# A nanobody against a Bacteroidota zinc ABC transporter substrate-binding protein

The starting design is a 112-residue nanobody that sits across helices and neighbouring loops of its target, a zinc ABC transporter substrate-binding protein from Bacteroidota.

Target: MKLLINQSKPWAIVLGLLVLISACGGEKTSEELQEAFQLHEEALKIRQQAEEKVGELVAITDSVFIQTHQADLEALQESLHEWDEQLVEVPGFEEEHDHNHEGHDHHDHNAAPELSPKEHLDIQQHLLAEIKTIAERARQIQP

Starting nanobody: EVQLVESGGGLVQAGGSLRLSCVASGIISRAGWMAWYRQPPGNERDWVATIIAGLTFYADSVKGRFTVSRDNAKNTLYLQMNSLEPEDTATYYCWDEKNDIWGQGTLVTVSS

Here is the predicted structure of the unmutated complex.
């Protein structure tokens, strides 16, 4: 029985190549999630600025301003609320202030869709574009 | 409080189309995370499609054939299923992430 043949070579080479391929793929995946997280943080900052702007506008007591803009301001507040309902955490970068995160064990949680890094990036790009639009609508309301 | 009710299932020949509806009986997120799943007879429940933040995502097996959409005025999630194949035979469920609730399901049977 030739032990040297059983210890050779093809298995180690194949495993080595697979490991290298996996490492390269892992780095690309990390870059997409890192970008998604950066967009998420930017969107939250713009959301805060939009909330502050809308708060300033709502505090205006001029009756002509109120009559002219009340419907637009109510729509902006609703848009901000709906935007908050869409938030998705970025895997590996979750913040302590998780949005709508339940504290109980989800029996069917493994049935929830697993999103790829690219899909997470697409979601965060979309959320950033939406909050920029909301913030622009708020900025266009002149006292 | 929130309940989901699926409808629109039935028997259809291969190549045909069906549109499933999921009506919510309470207030759901107008842009929140909702999905369709399916459970083929004797098999585990499989993810089909997701709608979140106005974006849609699909399992590879249904891409190009199925379309998920939402009508917030009717509090309804839809699944348009085209070019149906026998492998699409399953009970279809809608799911709402915020409330972690499922509907009762609607059976789709695709005959060859």
């Amino acid at each position: 029985m030739k032990l040297l043949i059983n210890q050779s070579k093809p298995w180690a080479i194949v495993l080595g190549l697979l490991v290298l391929i996996s490492a390269c793929g892992g780095e690309k995946t990390s870059e997409e999630l890192q970008e998604a997280f950066q967009l998420h943080e930017e969107a939250l900052k713009i959301r805060q600025q939009a909330e502050e702007k809308v708060g300033e506008l709502v505090a205006i007591t001029d009756s002509v301003f109120i009559q002219t803009h009340q419907a637009d301001l109510e729509a902006l507040q609703e848009s901000l609320h709906e935007w908050d309902e869409q938030l998705v955490e970025v895997p590996g970068f979750e913040e302590e202030h998780d949005h709508n995160h339940e504290g109980h064990d989800h029996h069917d949680h493994n049935a929830a869709p697993e999103l790829s890094p690219k899909e997470h990036l697409d979601i965060q790009q979309h959320l950033l574009a939406e909050i920029k639009t909301i913030a622009e609508r708020a900025r266009q309301i002149q006292p | 409080e929130v309940q989901l009710v699926e409808s629109g299932g039935g028997l259809v020949q291969a190549g045909g189309s069906l549109r499933l509806s999921c009506v919510a009986s309470g207030i759901i997120s107008r842009a929140g995370w909702m999905a369709w799943y399916r459970q083929p007879p004797g098999n585990e429940r499989d993810w089909v499609a997701t709608i979140i933040a106005g974006l849609t995502f699909y399992a590879d097996s249904v891409k190009g054939r199925f379309t998920v959409s939402r009508d917030n005025a009717k509090n309804t999630l839809y699944l348009q299923m085209n070019s149906l194949e026998p492998e699409d035979t399953a009970t279809y469920y809608c799911w709402d992430e915020k409330n972690d609730i499922w509907g009762q399901g609607t059976l789709v049977t695709v005959s060859s």

The structures, and every verdict on whether binding rises, falls or holds, are computed rather than measured. Numbering is sequential along each chain, with no antibody scheme.

From CDR1, Arg30 forms a salt bridge with target Glu82, and Ala31 rests on target Gln86. CDR2 lays Ile52, Ala53, Leu55 and Phe57 over a target surface that includes Val88, Ile123 and His126. Framework Tyr37 and Trp47, with Trp95 of CDR3, meet the target loop from Ala111 to Pro113, while binder Lys98 pairs with target Glu85. Each round mutates the current lead, the best design so far.

## The CDR2 turn and neighbouring CDR1

Round 1 changes alanine 53 to glycine, and with this in place predicted binding is stronger than for the starting design. The alanine lies against target Gln86 and Leu127, with a backbone hydrogen bond to His126; glycine only grazes Gln86. However, the backbones of binder Arg30 and Ala31 now bond to target Glu85, which loses its salt bridge to Lys98. Removing the methyl may let CDR1 settle better. This becomes the current lead.

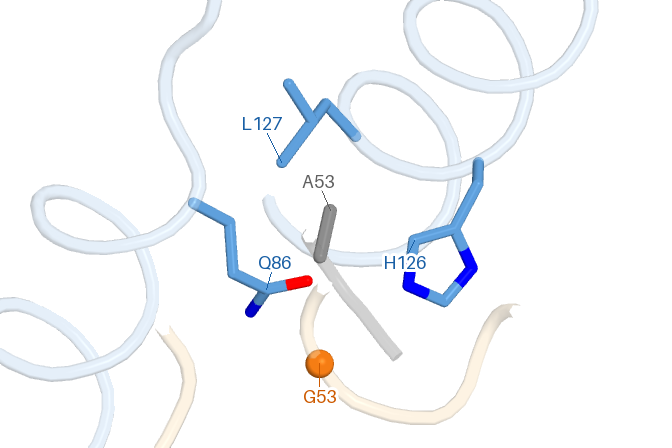
Alanine 53 to glycine, with the old side chain gray, the new residue orange, and target Gln86, His126 and Leu127 blue. These views use one predicted model apiece and draw its polar contacts as dashes; only those that persist from model to model count as bonds in the text.

In round 2, our computational screen predicts that glycine 54 to proline strengthens binding. The glycine has no lasting contact, whereas the proline ring rests against target His126. Proline also restricts the backbone, which may steady the turn. The mutation is kept.

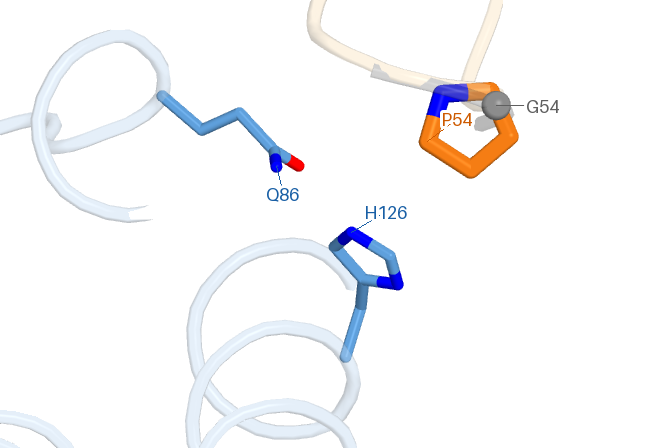
Glycine 54 to proline, beside target Gln86 and His126.

Round 3 tries glycine 32 to tyrosine, and of the two designs the current lead is by far the better predicted binder. The glycine just brushes target Glu85, and the variant cannot be placed reliably. Probably there is too little room for a ring. Glycine stays.

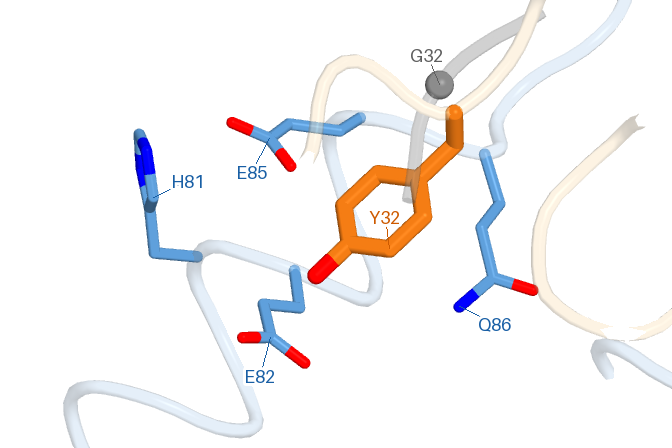
Glycine 32 to tyrosine, laid onto the earlier pose, with target His81, Glu82, Glu85 and Gln86.

The round 4 variant carries leucine 55 to tyrosine and falls far short of the current lead in modelled binding. Leucine touches both Ile123 and His126 of the target. Tyrosine keeps His126 and hydrogen-bonds to it but gives up Ile123, and binder Tyr37 leaves target Pro113. The polar bond apparently cannot repay the lost hydrophobic packing, so leucine remains.

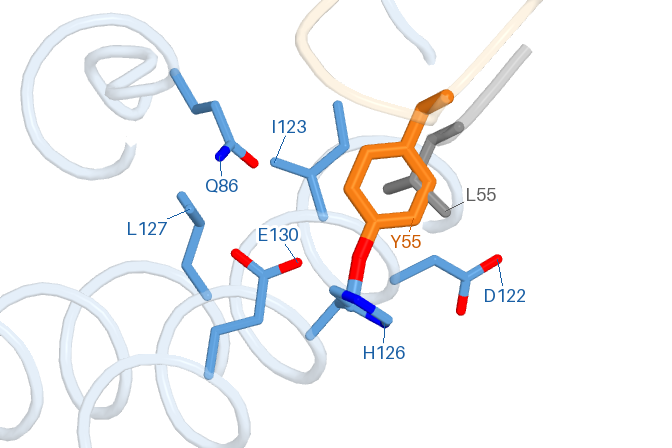
Leucine 55 to tyrosine, among target residues including Asp122, Ile123 and His126.

With isoleucine 52 to glycine and glycine 53 to arginine in round 5, predicted binding is far weaker. Arg53 gains a salt bridge to target Glu82 and a backbone bond to His126, but position 52 no longer packs against target Gln86 and Ile123, and the nanobody shifts. Either mutation could be responsible, and both are dropped.

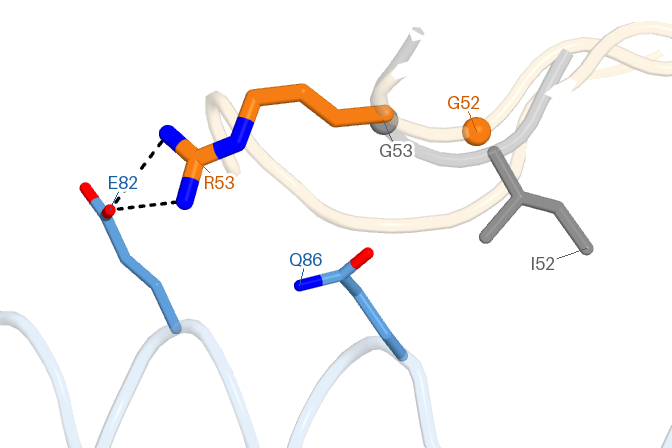
Isoleucine 52 to glycine and glycine 53 to arginine near target Glu82 and Gln86, with the old binder laid onto the new pose.

## CDR1 and the acidic helix

In round 6, alanine 31 to valine is predicted to leave binding about the same. Valine covers the same target residues, Glu82 and Gln86. Target Glu85 trades its bonds to the binder backbone at 30 and 31 for a hydrogen bond from Ser29 and a salt bridge from Lys98, seemingly an even exchange. The current lead stands.

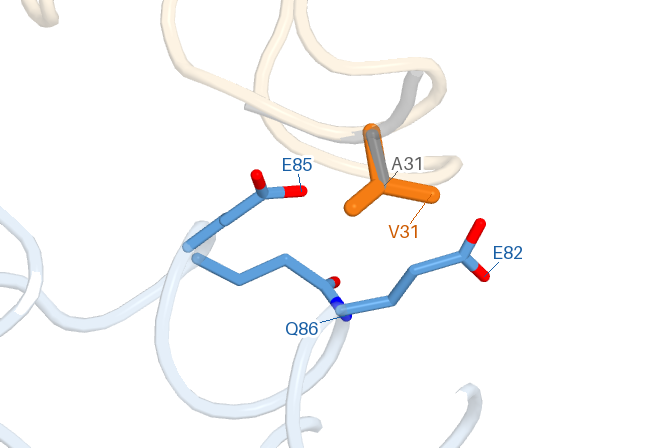
Alanine 31 to valine near target Glu82, Glu85 and Gln86, with the old binder laid onto the new pose.

Round 7 sets glycine 32 to glutamate against the current lead, and the lead is predicted to bind far better. Where glycine skims target Glu85, glutamate would bring both bulk and like charge, which may explain why no dependable pose emerges. It is discarded.

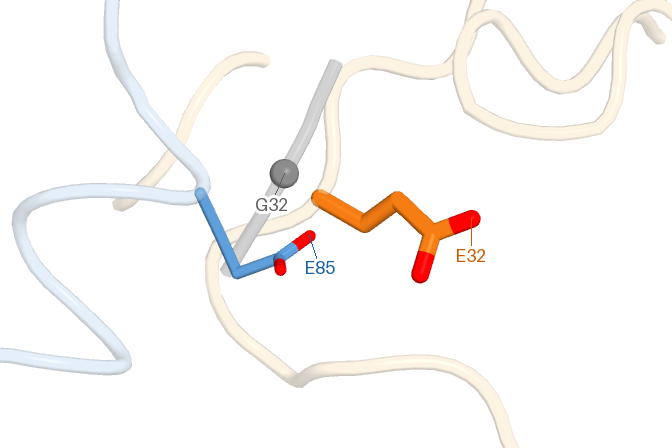
Glycine 32 to glutamate, with target Glu85.

Round 8 brings arginine 30 to lysine with glutamate 97 to alanine, a pair that outperforms the current lead in predicted binding. Lys30 only grazes target Glu82, giving up arginine's salt bridge, and position 97 has no steady contact before or after. The nanobody shifts, bringing its Trp47 onto target Glu114 and Leu115, and its Phe57 onto Leu115. That packing may help, as may shedding a negative charge against an acidic target, but the mutations' effects cannot be separated. Both are carried forward.

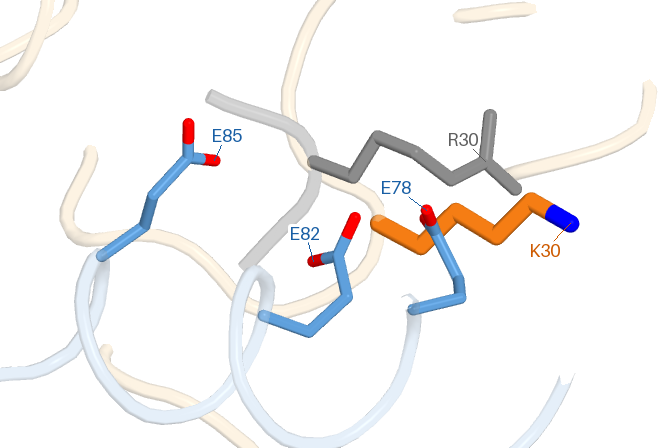
Arginine 30 to lysine, with target Glu78, Glu82 and Glu85.

With lysine 30 to arginine and alanine 31 to histidine in round 9, computed binding is weaker. In a shifted pose, Arg30 forms salt bridges with target Glu78 and Glu82, and His31 hydrogen-bonds to Glu82, as the alanine backbone does in the lead. These attractive contacts do not explain the loss. Neither mutation is kept.

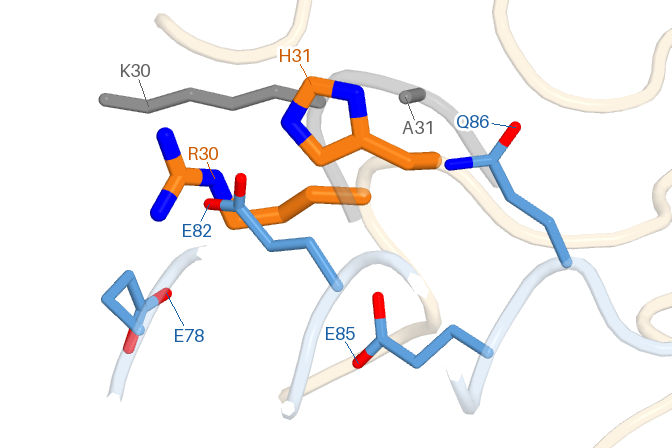
Lysine 30 to arginine and alanine 31 to histidine, with target Glu78, Glu82, Glu85 and Gln86.

## CDR3, CDR2 and the target's loops

In round 10, the screen predicts that alanine 97 to tyrosine with aspartate 100 to lysine weakens binding. Unlike alanine, Tyr97 just reaches target Leu87 and Glu89. Lys100 removes a like-charge approach to target Asp108 and leans on His106. But the pose moves and binder Lys98 loses its salt bridge to target Glu85, perhaps outweighing these gains. The pair is set aside.

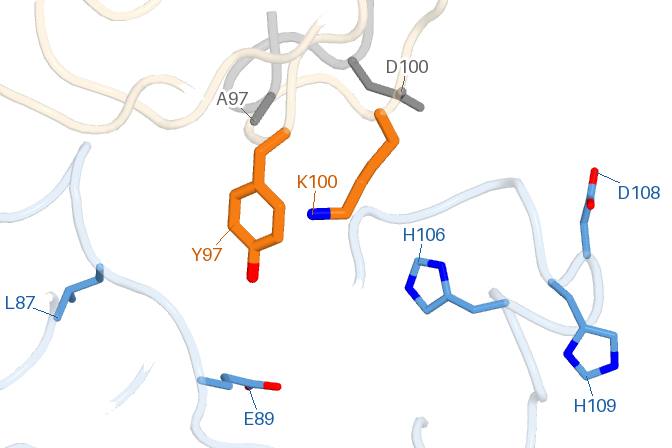
Alanine 97 to tyrosine and aspartate 100 to lysine, with target Leu87, Glu89, His106 and Asp108.

Round 11 combines threonine 50 to valine with phenylalanine 57 to valine, and the better predicted binder is the current lead. Val50 picks up target Pro113 as the pose shifts, but Val57 retains only Glu119 of the ring's target partners, losing Leu115 and Ile123. Valine is plausibly too short to span that patch, though it is not tested alone. Both are dropped.

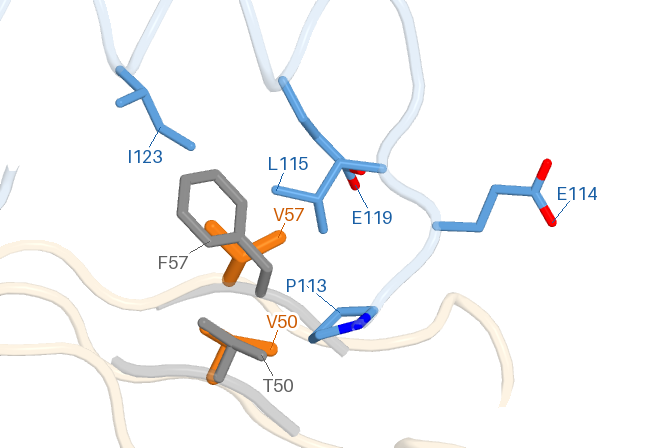
Threonine 50 to valine and phenylalanine 57 to valine, with target Pro113, Leu115, Glu119 and Ile123.

The round 12 nanobody, carrying asparagine 99 to proline, badly underperforms the current lead in modelled binding. Neither residue holds a target contact, so the effect is presumably indirect, with proline reshaping CDR3. The pose changes, and binder Trp47 and Phe57 both come off target Leu115. Asparagine stays.

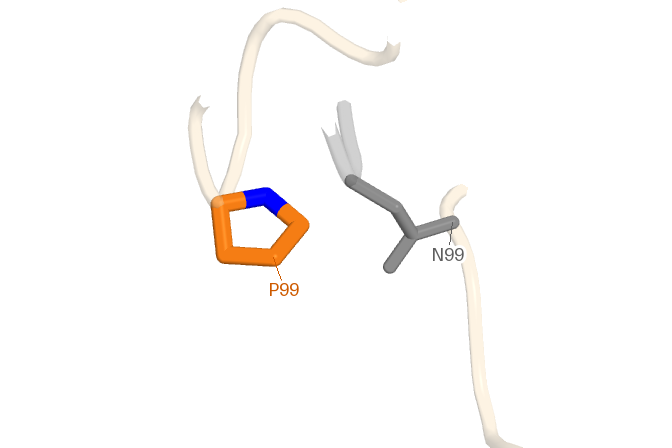
Asparagine 99 to proline, with no target residue near enough to draw.

## CDR1 and CDR2 across the helices

With alanine 31 to lysine in round 13, predicted binding is about the same. Lysine keeps alanine's contact with target Gln86 and adds salt bridges to Glu82 and Glu130, while the pose shifts and binder Lys98 loses its packing against target Glu85. The new bridges may only just repay the cost of taking charges out of water. The current lead is unchanged.

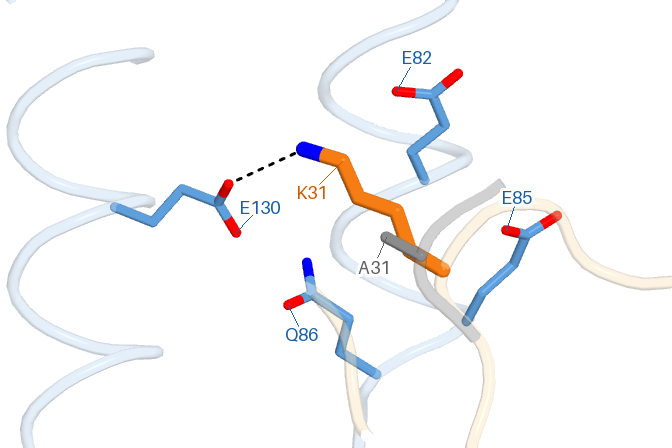
Alanine 31 to lysine, with target Glu82, Glu85, Gln86 and Glu130.

In round 14, alanine 31 to lysine together with isoleucine 52 to valine is predicted to strengthen binding. Lys31 rests on target Gln86 and pairs with Glu130, Val52 keeps isoleucine's contacts with target Gln86 and Ile123, and binder Lys30 settles onto target Glu82. Since Lys31 alone is neutral, valine appears to make the difference, at least alongside that lysine, perhaps by fitting the same site with less bulk. Both join the current lead.

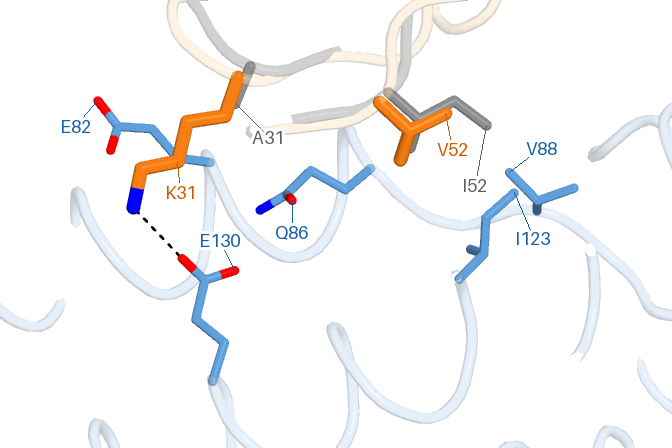
Alanine 31 to lysine and isoleucine 52 to valine, with target Glu82, Gln86, Ile123 and Glu130.

Round 15 pairs glycine 32 to aspartate with proline 54 to threonine, and the current lead is expected to bind far better. The variant finds no convincing pose. It puts an acid near target Glu85 and removes the ring resting on target His126, and either could hurt. Neither is retained.

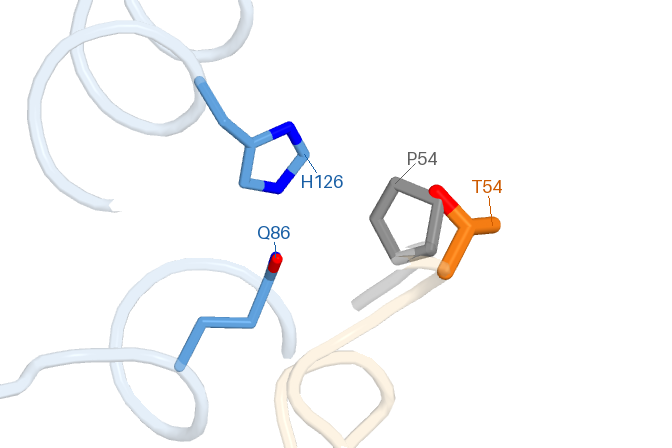
Proline 54 to threonine, laid onto the earlier pose, with target Gln86 and His126.

Round 16 introduces glycine 32 to leucine and phenylalanine 57 to tyrosine, and the variant trails the current lead in predicted binding. Tyr57 keeps phenylalanine's partners. Leu32 presses on target Glu82, Glu85 and Gln86, but the nanobody moves, its Ser29 losing Glu85 and its Lys31 losing Gln86. Crowding at 32 would fit the earlier rounds, although the tyrosine may contribute. The lead stands.

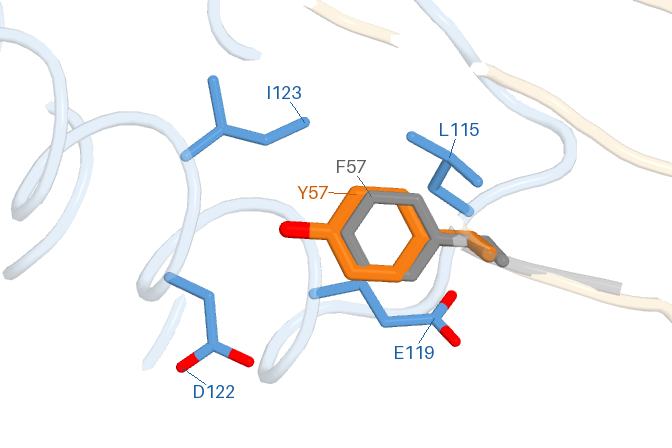
Phenylalanine 57 to tyrosine, with target Leu115, Glu119, Asp122 and Ile123.

With leucine 55 to alanine in round 17, computed binding is far weaker. No reliable pose remains, probably because a methyl cannot cover target Ile123 and His126 as leucine does. Leucine is kept.

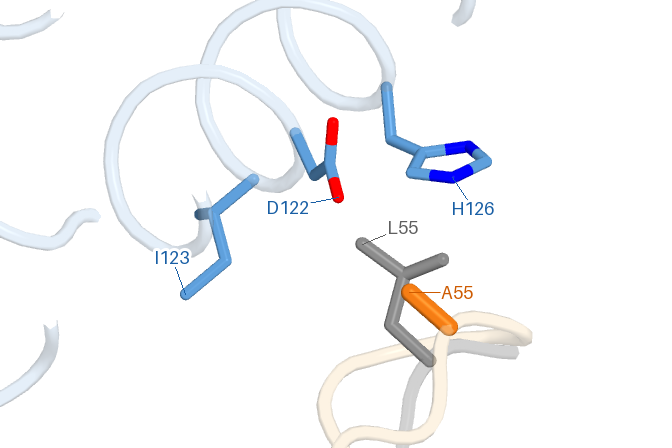
Leucine 55 to alanine, with target Asp122, Ile123 and His126.

In round 18, the screen predicts that serine 29 to threonine with leucine 55 to tyrosine greatly weakens binding. In the lead, Ser29 hydrogen-bonds to target Glu85 and Leu55 covers target Ile123 and His126; the variant's placement is too uncertain to read contacts. Tyr55 alone is very costly in round 4, so threonine's part is unclear. Both are rejected.

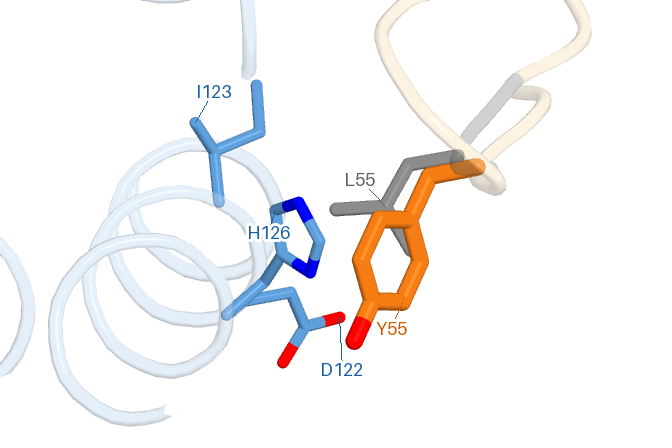
Leucine 55 to tyrosine, with target Asp122, Ile123 and His126.

## The whole interface

The best design comes from round 14 and is predicted to bind far better than the start, with a confidently modelled interface. It carries arginine 30 to lysine, alanine 31 to lysine, isoleucine 52 to valine, alanine 53 to glycine, glycine 54 to proline and glutamate 97 to alanine.

Final nanobody: EVQLVESGGGLVQAGGSLRLSCVASGIISKKGWMAWYRQPPGNERDWVATIVGPLTFYADSVKGRFTVSRDNAKNTLYLQMNSLEPEDTATYYCWDAKNDIWGQGTLVTVSS

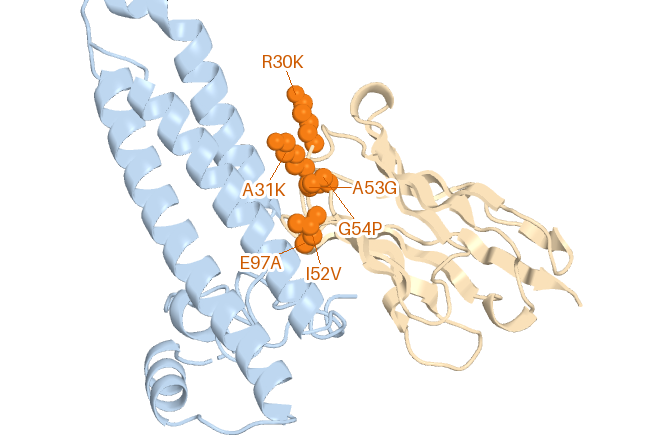
The final complex, with the target pale blue, the binder pale orange and side chains that differ from the start as orange spheres.

The predictions favor a closely fitted, nonpolar CDR2 over target Ile123 and His126: valine at 52, glycine at 53, proline at 54 and leucine at 55. They also favor keeping Phe57, which joins binder Trp47 on target Leu115.

Against the target's acidic side, they favor Ser29 bonding to Glu85, Lys30 beside Glu82, and Lys98 near Glu85, with binder Trp33 making a backbone bond to that same Glu85. Position 31 accepts alanine, valine or lysine, the last reaching target Glu130.

The changes to avoid are a side chain at 32, especially an acidic or aromatic one, alanine or tyrosine at 55, and proline at 99. Extra salt bridges alone are no assurance of stronger predicted binding, which seems to depend more on preserving the close fit of CDR1 and CDR2.